The target was the HlyD family efflux transporter periplasmic adaptor subunit from a Phycisphaerales bacterium.

Target sequence: MSVDQMTEAVAKGILEEVREDRIVLSIPHTDYQLHLVPTVPAAQLQPKLGKRVKGTIHAKALRIHPATGGGRFIEPVWGTPRIVAGKVLSADPEQKHAVIDLTVPFVVRTMDEQVFDGIIEPGRLVNFYVETGSSFTPLDG

Starting nanobody, numbered sequentially along its chain: EVQLVESGGGLVQAGGSLRLSCVASGINISENGMAWYRQPPGNERDWVATILGDITLYADSVKGRFTVSRDNAKNTLYLQMNSLEPEDTATYYCWDANNRIWGQGTLVTVSS

The two are predicted to dock like this:
């Protein structure tokens, strides 16, 4: 992932819960409480409980669709992300991922057969299912 | 002047059925992520179902018993609830995920 893609991919939230198999990240100015799988041991995150954290959120989509409705959302509002909508920030068709602003940025890996051209391009609006198990990787700090 | 108004709640016996409606005004819901949530007495509000286009998704507790749908011509979201159980007793809320607007709720009481 390029330096520009890493900057766009930074998610910020408040770390509400830490467990070995799950964290809860609340997103400021929203009702969202995202249940995410940590990619690091809980002990590394425990000191940040109740505090602001930065990291990247990674999800896997089956098929990403053009959206005609406006807005950005994550459903359900609290729980594991399942249905999402937002705006493409960057796309990498060779590596089969995109950074998408779903109110908070997600790095989304697509299926190998996904057509990017005309669909997953910067500025485009998209919606899609995400598989369960979206993860959180903390950035230093 | 955006409103979501739920209706269709009431008292129903276990095993029965009920259909909830959510009429939207001030917005067009046809292309939005629309959802039902419920708040059991004394508990937090829980997700029930979401619809976006032809895509539907259900909480495990209601899958196979509840069906979310909409009628775009009437700008109305529906929840068909079958095989109701006392655990389904809750205030049911309509949610527009795009506009982040809640309805005011409709009470469903399922008696044994």
């Amino acid at each position: 992932m390029s330096v520009d893609q890493m900057t766009e991919a930074v998610a910020k939230g408040i770390l509400e819960e830490v467990r070995e198999d799950r964290i809860v990240l609340s997103i400021p100015h929203t009702d969202y409480q995202l249940h995410l799988v940590p990619t690091v041991p809980a002990a590394q995150l425990q000191p940040k409980l109740g505090k602001r954290v930065k990291g990247t959120i990674h999800a896997k989509a089956l098929r990403i669709h053009p959206a005609t409705g406006g807005g950005r959302f994550i459903e359900p509002v609290w729980g594991t992300p399942r249905i999402v909508a937002g705006k493409v920030l960057s796309a990498d068709p060779e590596q089969k991922h995109a950074v998408i602003d779903l109110t908070v940025p997600f790095v989304v890996r697509t299926m190998d057969e996904q057509v990017f051209d005309g669909i997953i391009e910067p500025g485009r609006l998209v919606n899609f299912y995400v598989e369960t198990g979206s993860s959180f990787t903390p950035l230093d700090g | 002047e955006v409103q979501l108004v739920e209706s269709g709640g009431g008292l129903v016996q276990a095993g029965g059925s009920l259909r909830l409606s959510c009429v939207a005004s001030g917005i067009n819901i046809s292309e939005n992520g629309m959802a039902w949530y419920r708040q059991p007495p004394g508990n937090e509000r829980d997700w029930v179902a979401t619809i976006l286009g032809d895509i539907t998704l259900y909480a495990d507790s209601v899958k196979g018993r509840f069906t979310v749908s909409r009628d775009n011509a009437k700008n109305t979201l529906y929840l068909q609830m079958n095989s109701l159980e006392p655990e389904d007793t809750a205030t049911y809320y309509c949610w527009d995920a795009n506009n982040r607007i809640w309805g005011q709720g409709t009470l469903v009481t399922v008696s044994s």

Every structure and binding outcome described here was computed, and none was measured.

The R100T variant, modelled in complex with the target, was seemingly a much weaker binder than the starting design. Arg100, in the binder's CDR3, had formed a hydrogen bond with target Thr103. With threonine in its place, the nanobody could not be positioned reliably. Threonine can also form hydrogen bonds, but it probably lacked the reach of arginine. The starting design remained the current lead.

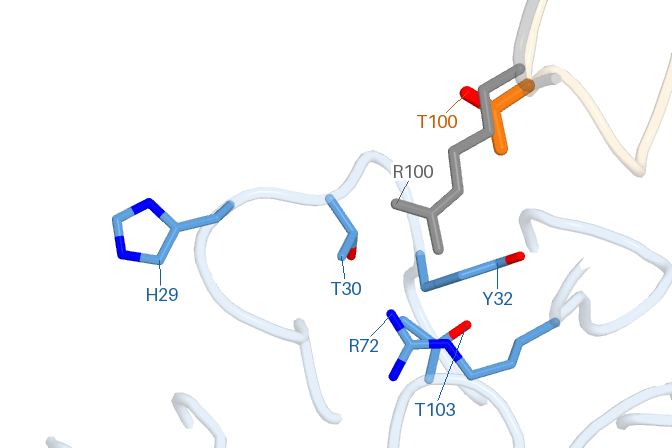
R100T beside target His29, Thr30, Tyr32, Arg72 and Thr103, with the old side chain in gray, the new one in orange and target residues in blue. Throughout, dashed lines are the polar contacts of just the one model drawn; the text follows the consensus of the predictions, so the two can differ.

After T56S and N98I together, the binder was predicted to hold the target far more loosely than the current lead did. In CDR2, the backbone of Thr56 had hydrogen-bonded to target Tyr129. In CDR3, Asn98 had bonded to the backbone of target Gly70 and rested against Phe73. No dependable model of the complex emerged. Isoleucine has no polar side-chain group to offer a backbone, which may have mattered, but the two effects could not be separated.

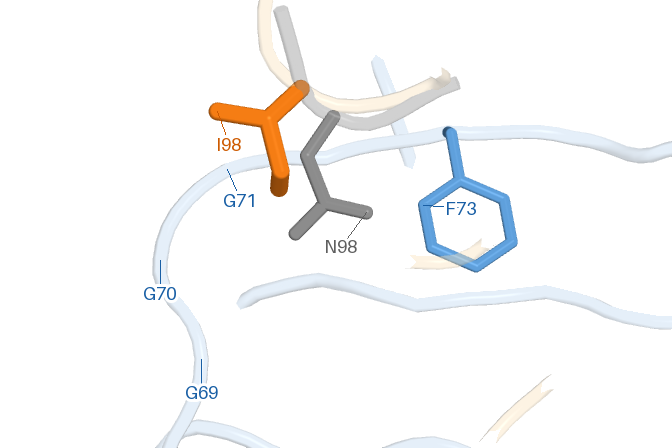
N98I laid onto the earlier design's pose, near target Gly69, Gly70, Gly71 and Phe73.

The substitution T50H lowered predicted binding. Thr50, in the binder's CDR2, had hydrogen-bonded to target Glu75 while lying against that residue and Ile83. Histidine touched both and reached Phe73 as well, but the hydrogen bond disappeared, as did the contact of binder Leu52 with target Ile83. The added ring seemed a poor exchange for a small hydroxyl well placed beside a carboxylate.

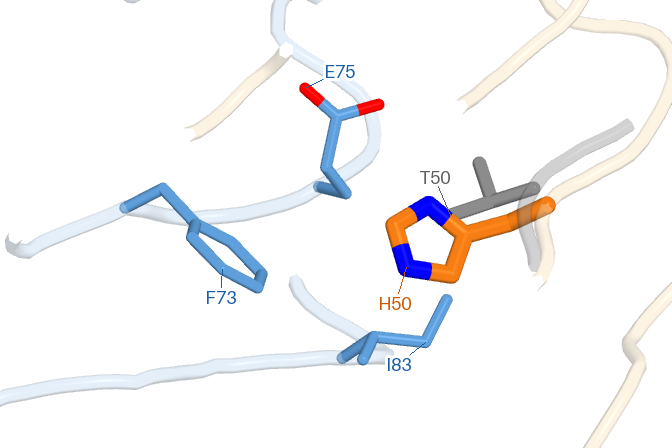
T50H with target Phe73, Glu75 and Ile83.

Modelled with the target, the A35I variant appeared to be a far weaker binder. Ala35, in CDR1, had only grazed target Glu75, yet replacing it left the binding arrangement uncertain. A residue that makes little contact may still have little room, and isoleucine possibly crowded the glutamate or the binder side chains around it.

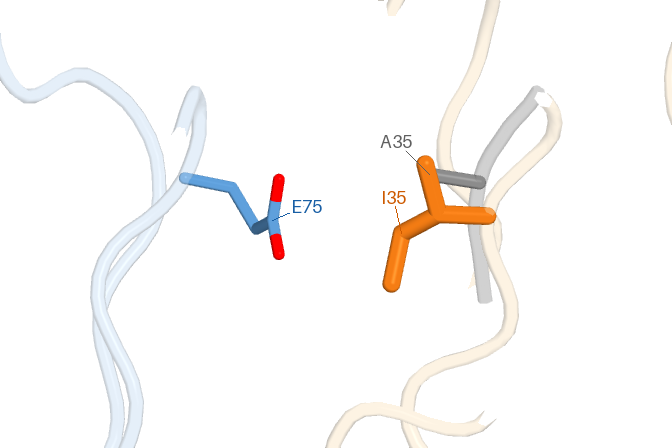
A35I next to target Glu75.

After R100P, the nanobody's predicted grip was much looser than that of the current lead. Proline had no side-chain donor to replace the bond from Arg100 to target Thr103, and its ring would also constrain the CDR3 backbone. As with threonine, the complex could not be modelled with confidence, suggesting that the length or charge of arginine was useful here.

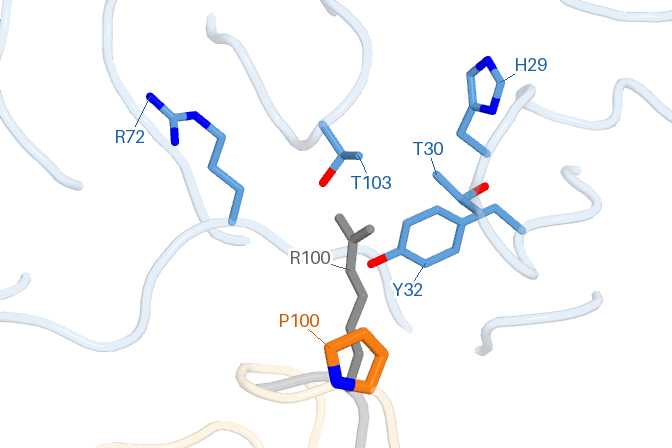
R100P among target His29, Thr30, Tyr32, Arg72 and Thr103.

On its own, T56I raised predicted binding, and the variant became the current lead. Binder Thr56 had bonded to target Tyr129 through its backbone, whereas Ile56 showed no consistent contact with the target in this model. The contacts therefore did not explain the gain. Isoleucine does retain threonine's branching at the beta carbon, which might have helped preserve the local backbone shape.

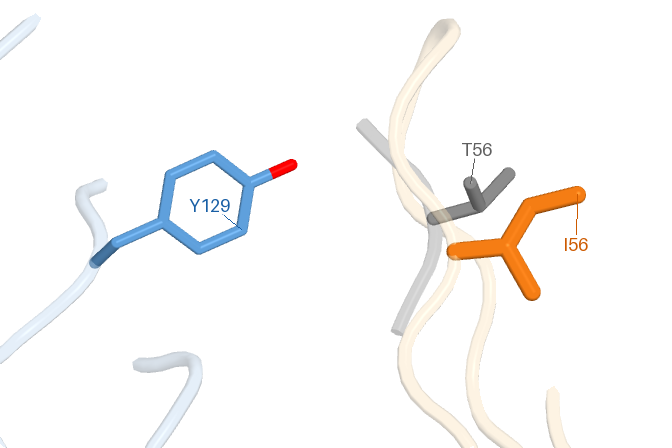
T56I alongside target Tyr129.

The A97I variant was, by prediction, a far poorer binder than the current lead. The methyl group of Ala97, in CDR3, had nestled against target Phe73 and Glu75. Isoleucine gave no trustworthy placement on the target. Although a larger hydrophobic group might suit a phenyl ring, the space between these target residues was probably too tight for it.

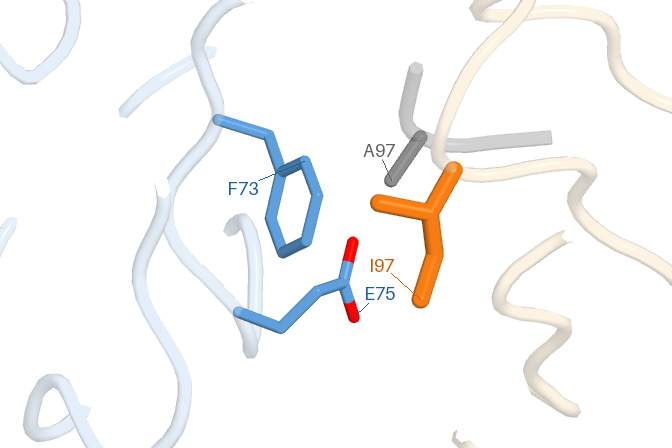
A97I with target Phe73 and Glu75.

With A35G and A97L, the binder was expected to hold on much more loosely. The pair removed the methyl group of binder Ala35, at the fringe of target Glu75, and enlarged binder residue 97 beside Phe73 and Glu75. The position of the nanobody became uncertain. Any room released by glycine apparently did not compensate for leucine, although neither substitution was tested alone.

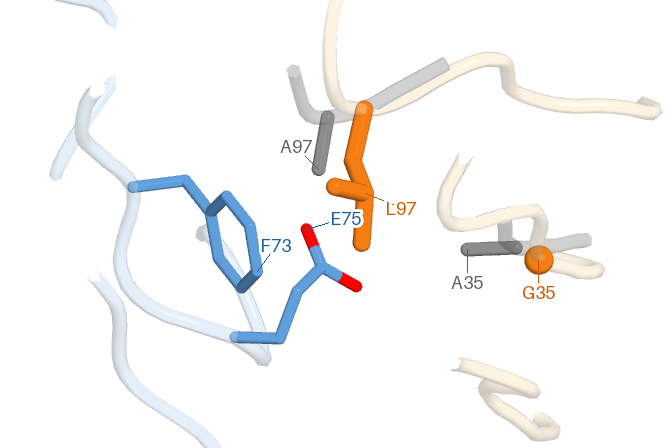
A97L and A35G near target Phe73 and Glu75.

Here A97S sharply lowered predicted binding. Serine kept the alanine's contacts with target Phe73 and Glu75 and added a hydrogen bond to Glu75, while binder Ile55 gained contact with target Ile83. These gains gave no account of the decline. One possibility was that burying a hydroxyl cost more than its bond repaid. Together with the bulkier replacements, this suggested that position 97 needed to be both small and nonpolar.

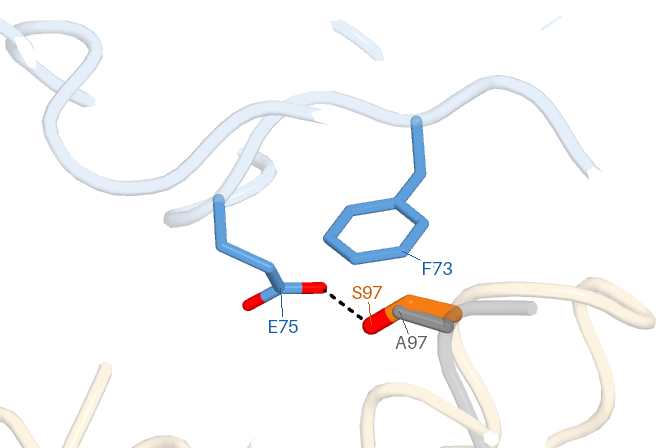
A97S beside target Phe73 and Glu75.

The variant combining E31Y and L52V was seemingly a stronger binder when modelled, and it became the current lead, with T56I retained. In CDR1, Glu31 had touched and hydrogen-bonded to target Thr68. Tyrosine gave up the bond but lay across Thr68 and Gly69, where the absence of a glycine side chain can let a flat ring approach closely. In CDR2, Val52 kept the leucine's contacts with target Phe73 and Asn127 but no longer reached Ile83.

Elsewhere, binder Ile55 gained contacts with target His65 and Ile83, binder Tyr37 settled against target Glu75, and binder Asn98 lost its bond to target Gly70. Better packing overall may have outweighed the lost hydrogen bonds, but neither substitution could be credited individually.

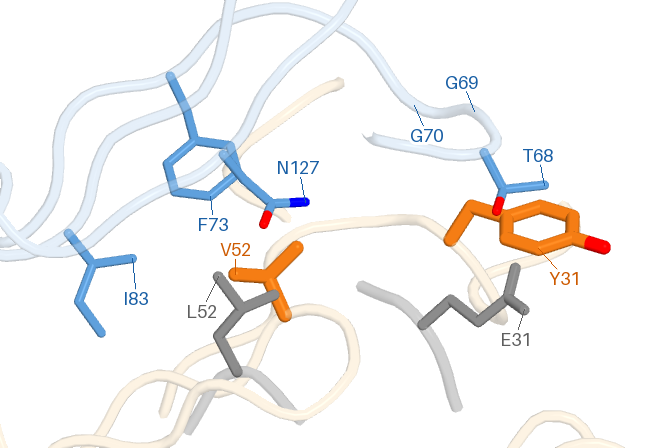
L52V and E31Y with target Thr68, Gly69, Gly70, Phe73, Ile83 and Asn127.

After Y31W and T50N, the modelled hold on the target was far looser than that of the current lead. The first enlarged the binder's ring over target Thr68 and Gly69, and the second put an amide in place of the hydroxyl bonded to target Glu75. No reliable complex was obtained. The earlier histidine result made position 50 a plausible cause, but tryptophan could also have contributed.

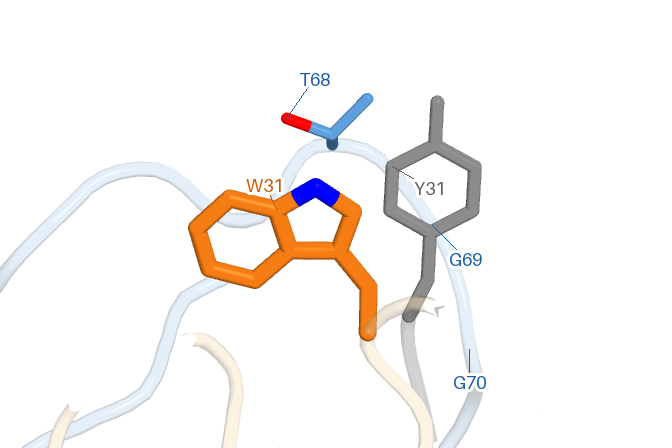
Y31W laid onto the earlier design's pose, by target Thr68, Gly69 and Gly70.

The substitution L57W greatly reduced predicted binding. Leu57, in CDR2, had lain against target Arg82, Ile83 and Tyr129, and tryptophan touched the same residues. Nearby, however, binder Ile55 lost contact with target Phe128. The rigid indole recruited no new partner and may have disturbed the seating of the loop.

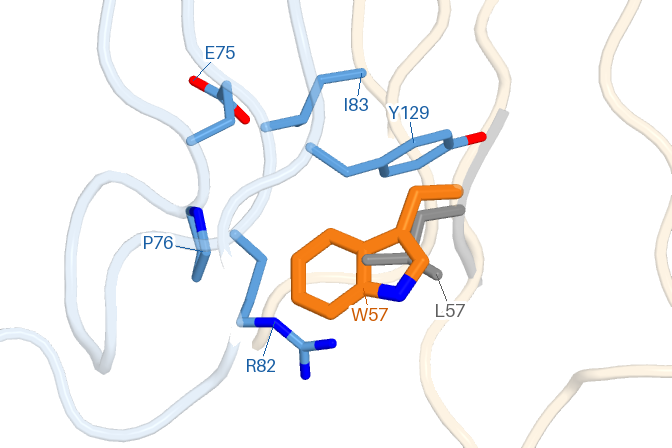
L57W amid target Glu75, Pro76, Arg82, Ile83 and Tyr129.

In its modelled complex, the V52A variant looked a much weaker binder. Binder Val52 had fitted against target Phe73 and Asn127, whereas alanine only brushed Phe73. The bond from binder Asn98 to the backbone of target Gly70 returned without rescuing the variant. Shortening leucine to valine had been accommodated, but further trimming probably left a gap.

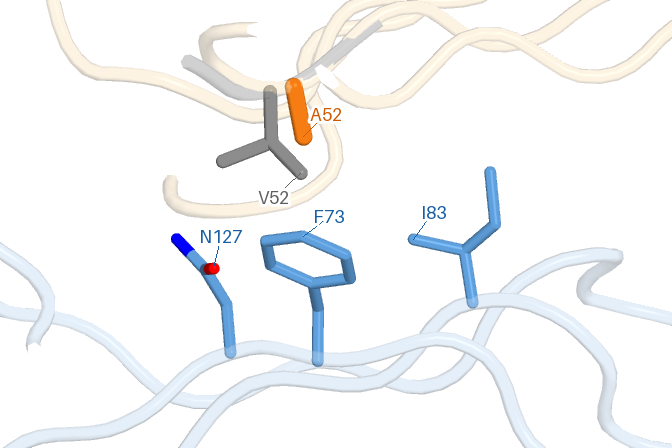
V52A with target Phe73, Ile83 and Asn127.

After A35V, the binder was computed to hold the target much less tightly than the current lead. Valine was a smaller step than isoleucine from the alanine bordering target Glu75, yet it too left the complex poorly defined. Even modest branching at binder position 35 seemed to exceed the available space.

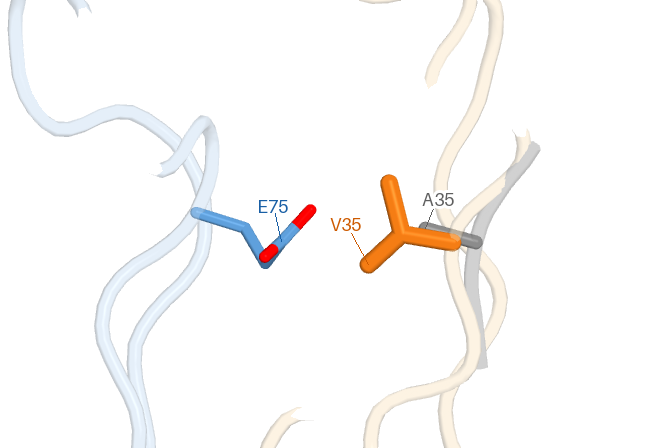
A35V laid onto the earlier design's pose, next to target Glu75.

Here T50P caused a large fall in predicted binding. Proline still touched target Glu75 and Ile83 but lacked threonine's hydrogen bond to the glutamate. Contacts also vanished between binder Tyr37 and target Glu75, binder Leu57 and target Tyr129, and binder Trp102 and target Trp78. The missing bond echoed the histidine result, while the scattered losses suggested that proline had also shifted the wider fit.

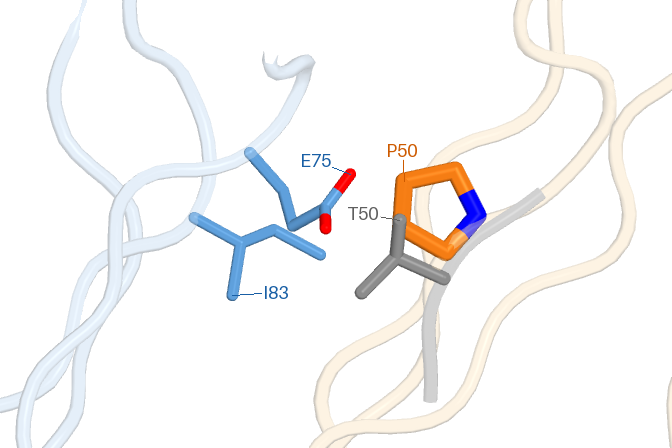
T50P against target Glu75 and Ile83.

The I55W variant, modelled on the target, was apparently a far weaker binder. Ile55, in CDR2, had fitted among target His65, Ile83, Asn127, Phe128 and Tyr129. Tryptophan kept only His65 and Tyr129, although binder Asn98 regained its bond to target Gly70. A compact, branched side chain probably entered this recess in a way that a broad ring could not.

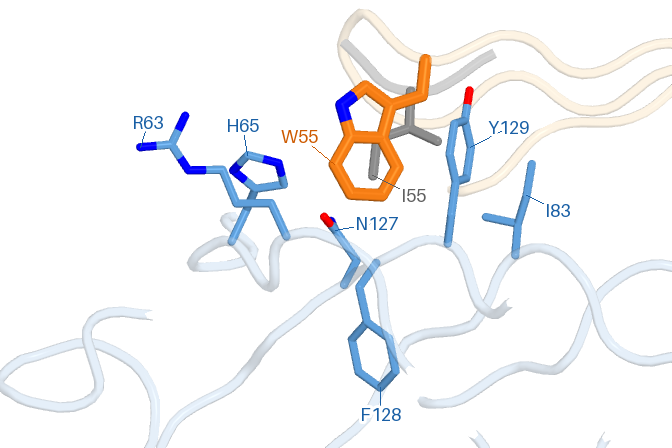
I55W with target Arg63, His65, Ile83, Asn127, Phe128 and Tyr129.

After N98S, the binder was predicted to hold the target more tightly, and this variant became the current lead. In the preceding lead, Asn98 had touched target Gly70 and Phe73 without a hydrogen bond. Serine gave up Phe73, stayed against Gly70 and bonded to its backbone. The short hydroxyl side chain seemed well matched to this glycine-rich loop. Because the same link had appeared in poorer variants, it probably helped only when packing elsewhere was intact.

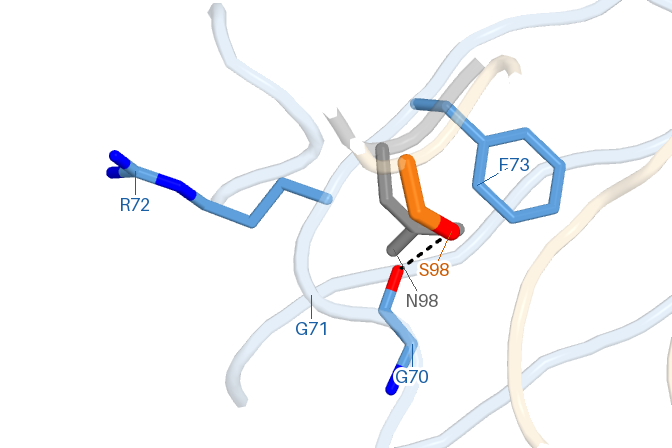
N98S near target Gly70, Gly71, Arg72 and Phe73.

Together, L57F and A97R lowered predicted binding greatly. Binder Leu57 had rested on target Arg82, Ile83 and Tyr129, and binder Ala97 on target Phe73 and Glu75. With both replaced, no convincing arrangement was found. Arginine might in principle pair with Glu75, but both positions had already responded badly to added bulk, so either substitution could have been responsible.

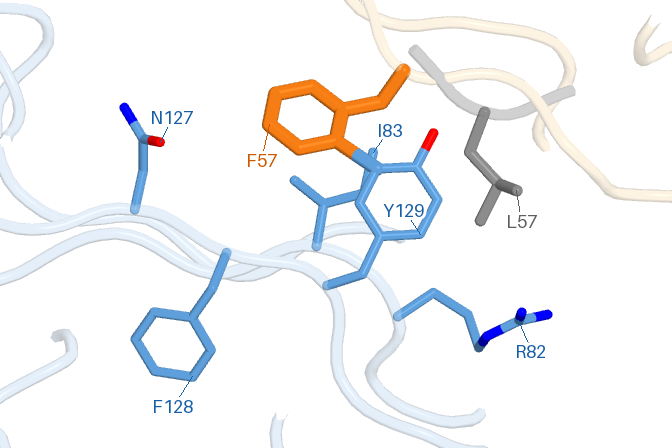
L57F with target Arg82, Ile83, Asn127, Phe128 and Tyr129.

The best design overall carried E31Y, L52V, T56I and N98S, and was predicted to bind far better than the starting nanobody, with a confidently modelled interface.

Final sequence: EVQLVESGGGLVQAGGSLRLSCVASGINISYNGMAWYRQPPGNERDWVATIVGDIILYADSVKGRFTVSRDNAKNTLYLQMNSLEPEDTATYYCWDASNRIWGQGTLVTVSS

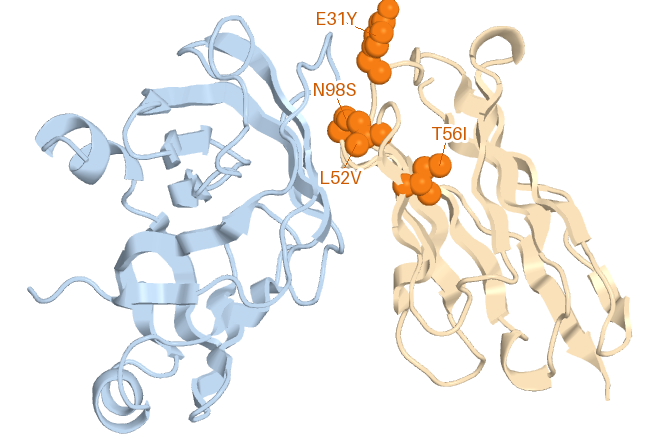
The whole final complex, with the target in pale blue, the binder in pale orange and the side chains that differ from the start as orange spheres.

The predictions favored a binder organized around target Glu75, which received hydrogen bonds from binder Tyr37, Thr50 and Trp95. Beside it, the binder's framework covered the target loop from Pro76 to Trp78 through Tyr37, Arg45, Trp47 and Trp102. Of these binder residues only Thr50 was varied, and its small hydroxyl side chain was preferred. Alanine was favored at binder positions 35 and 97, where space appeared scarce.

Across target Phe73, Ile83 and Asn127 to Tyr129, the models favored medium-sized aliphatic side chains: valine at binder position 52, isoleucine at 55 and leucine at 57. Isoleucine was also preferred at 56, whose backbone bonded to target Tyr129 in the final model. The target loop from Thr68 to Gly70 suited serine at binder position 98 and accommodated tyrosine at 31, though the latter was introduced only alongside L52V. Arginine was favored at binder position 100, where it finally rested against target Thr30.

The predictions argued against large aromatic rings at binder positions 55 and 57, added bulk at 35 or 97, a hydroxyl at 97, proline at 50 or 100, and shrinking 52 to alanine. They favored a close fit of shape, with extra hydrogen bonds useful only where that fit was preserved.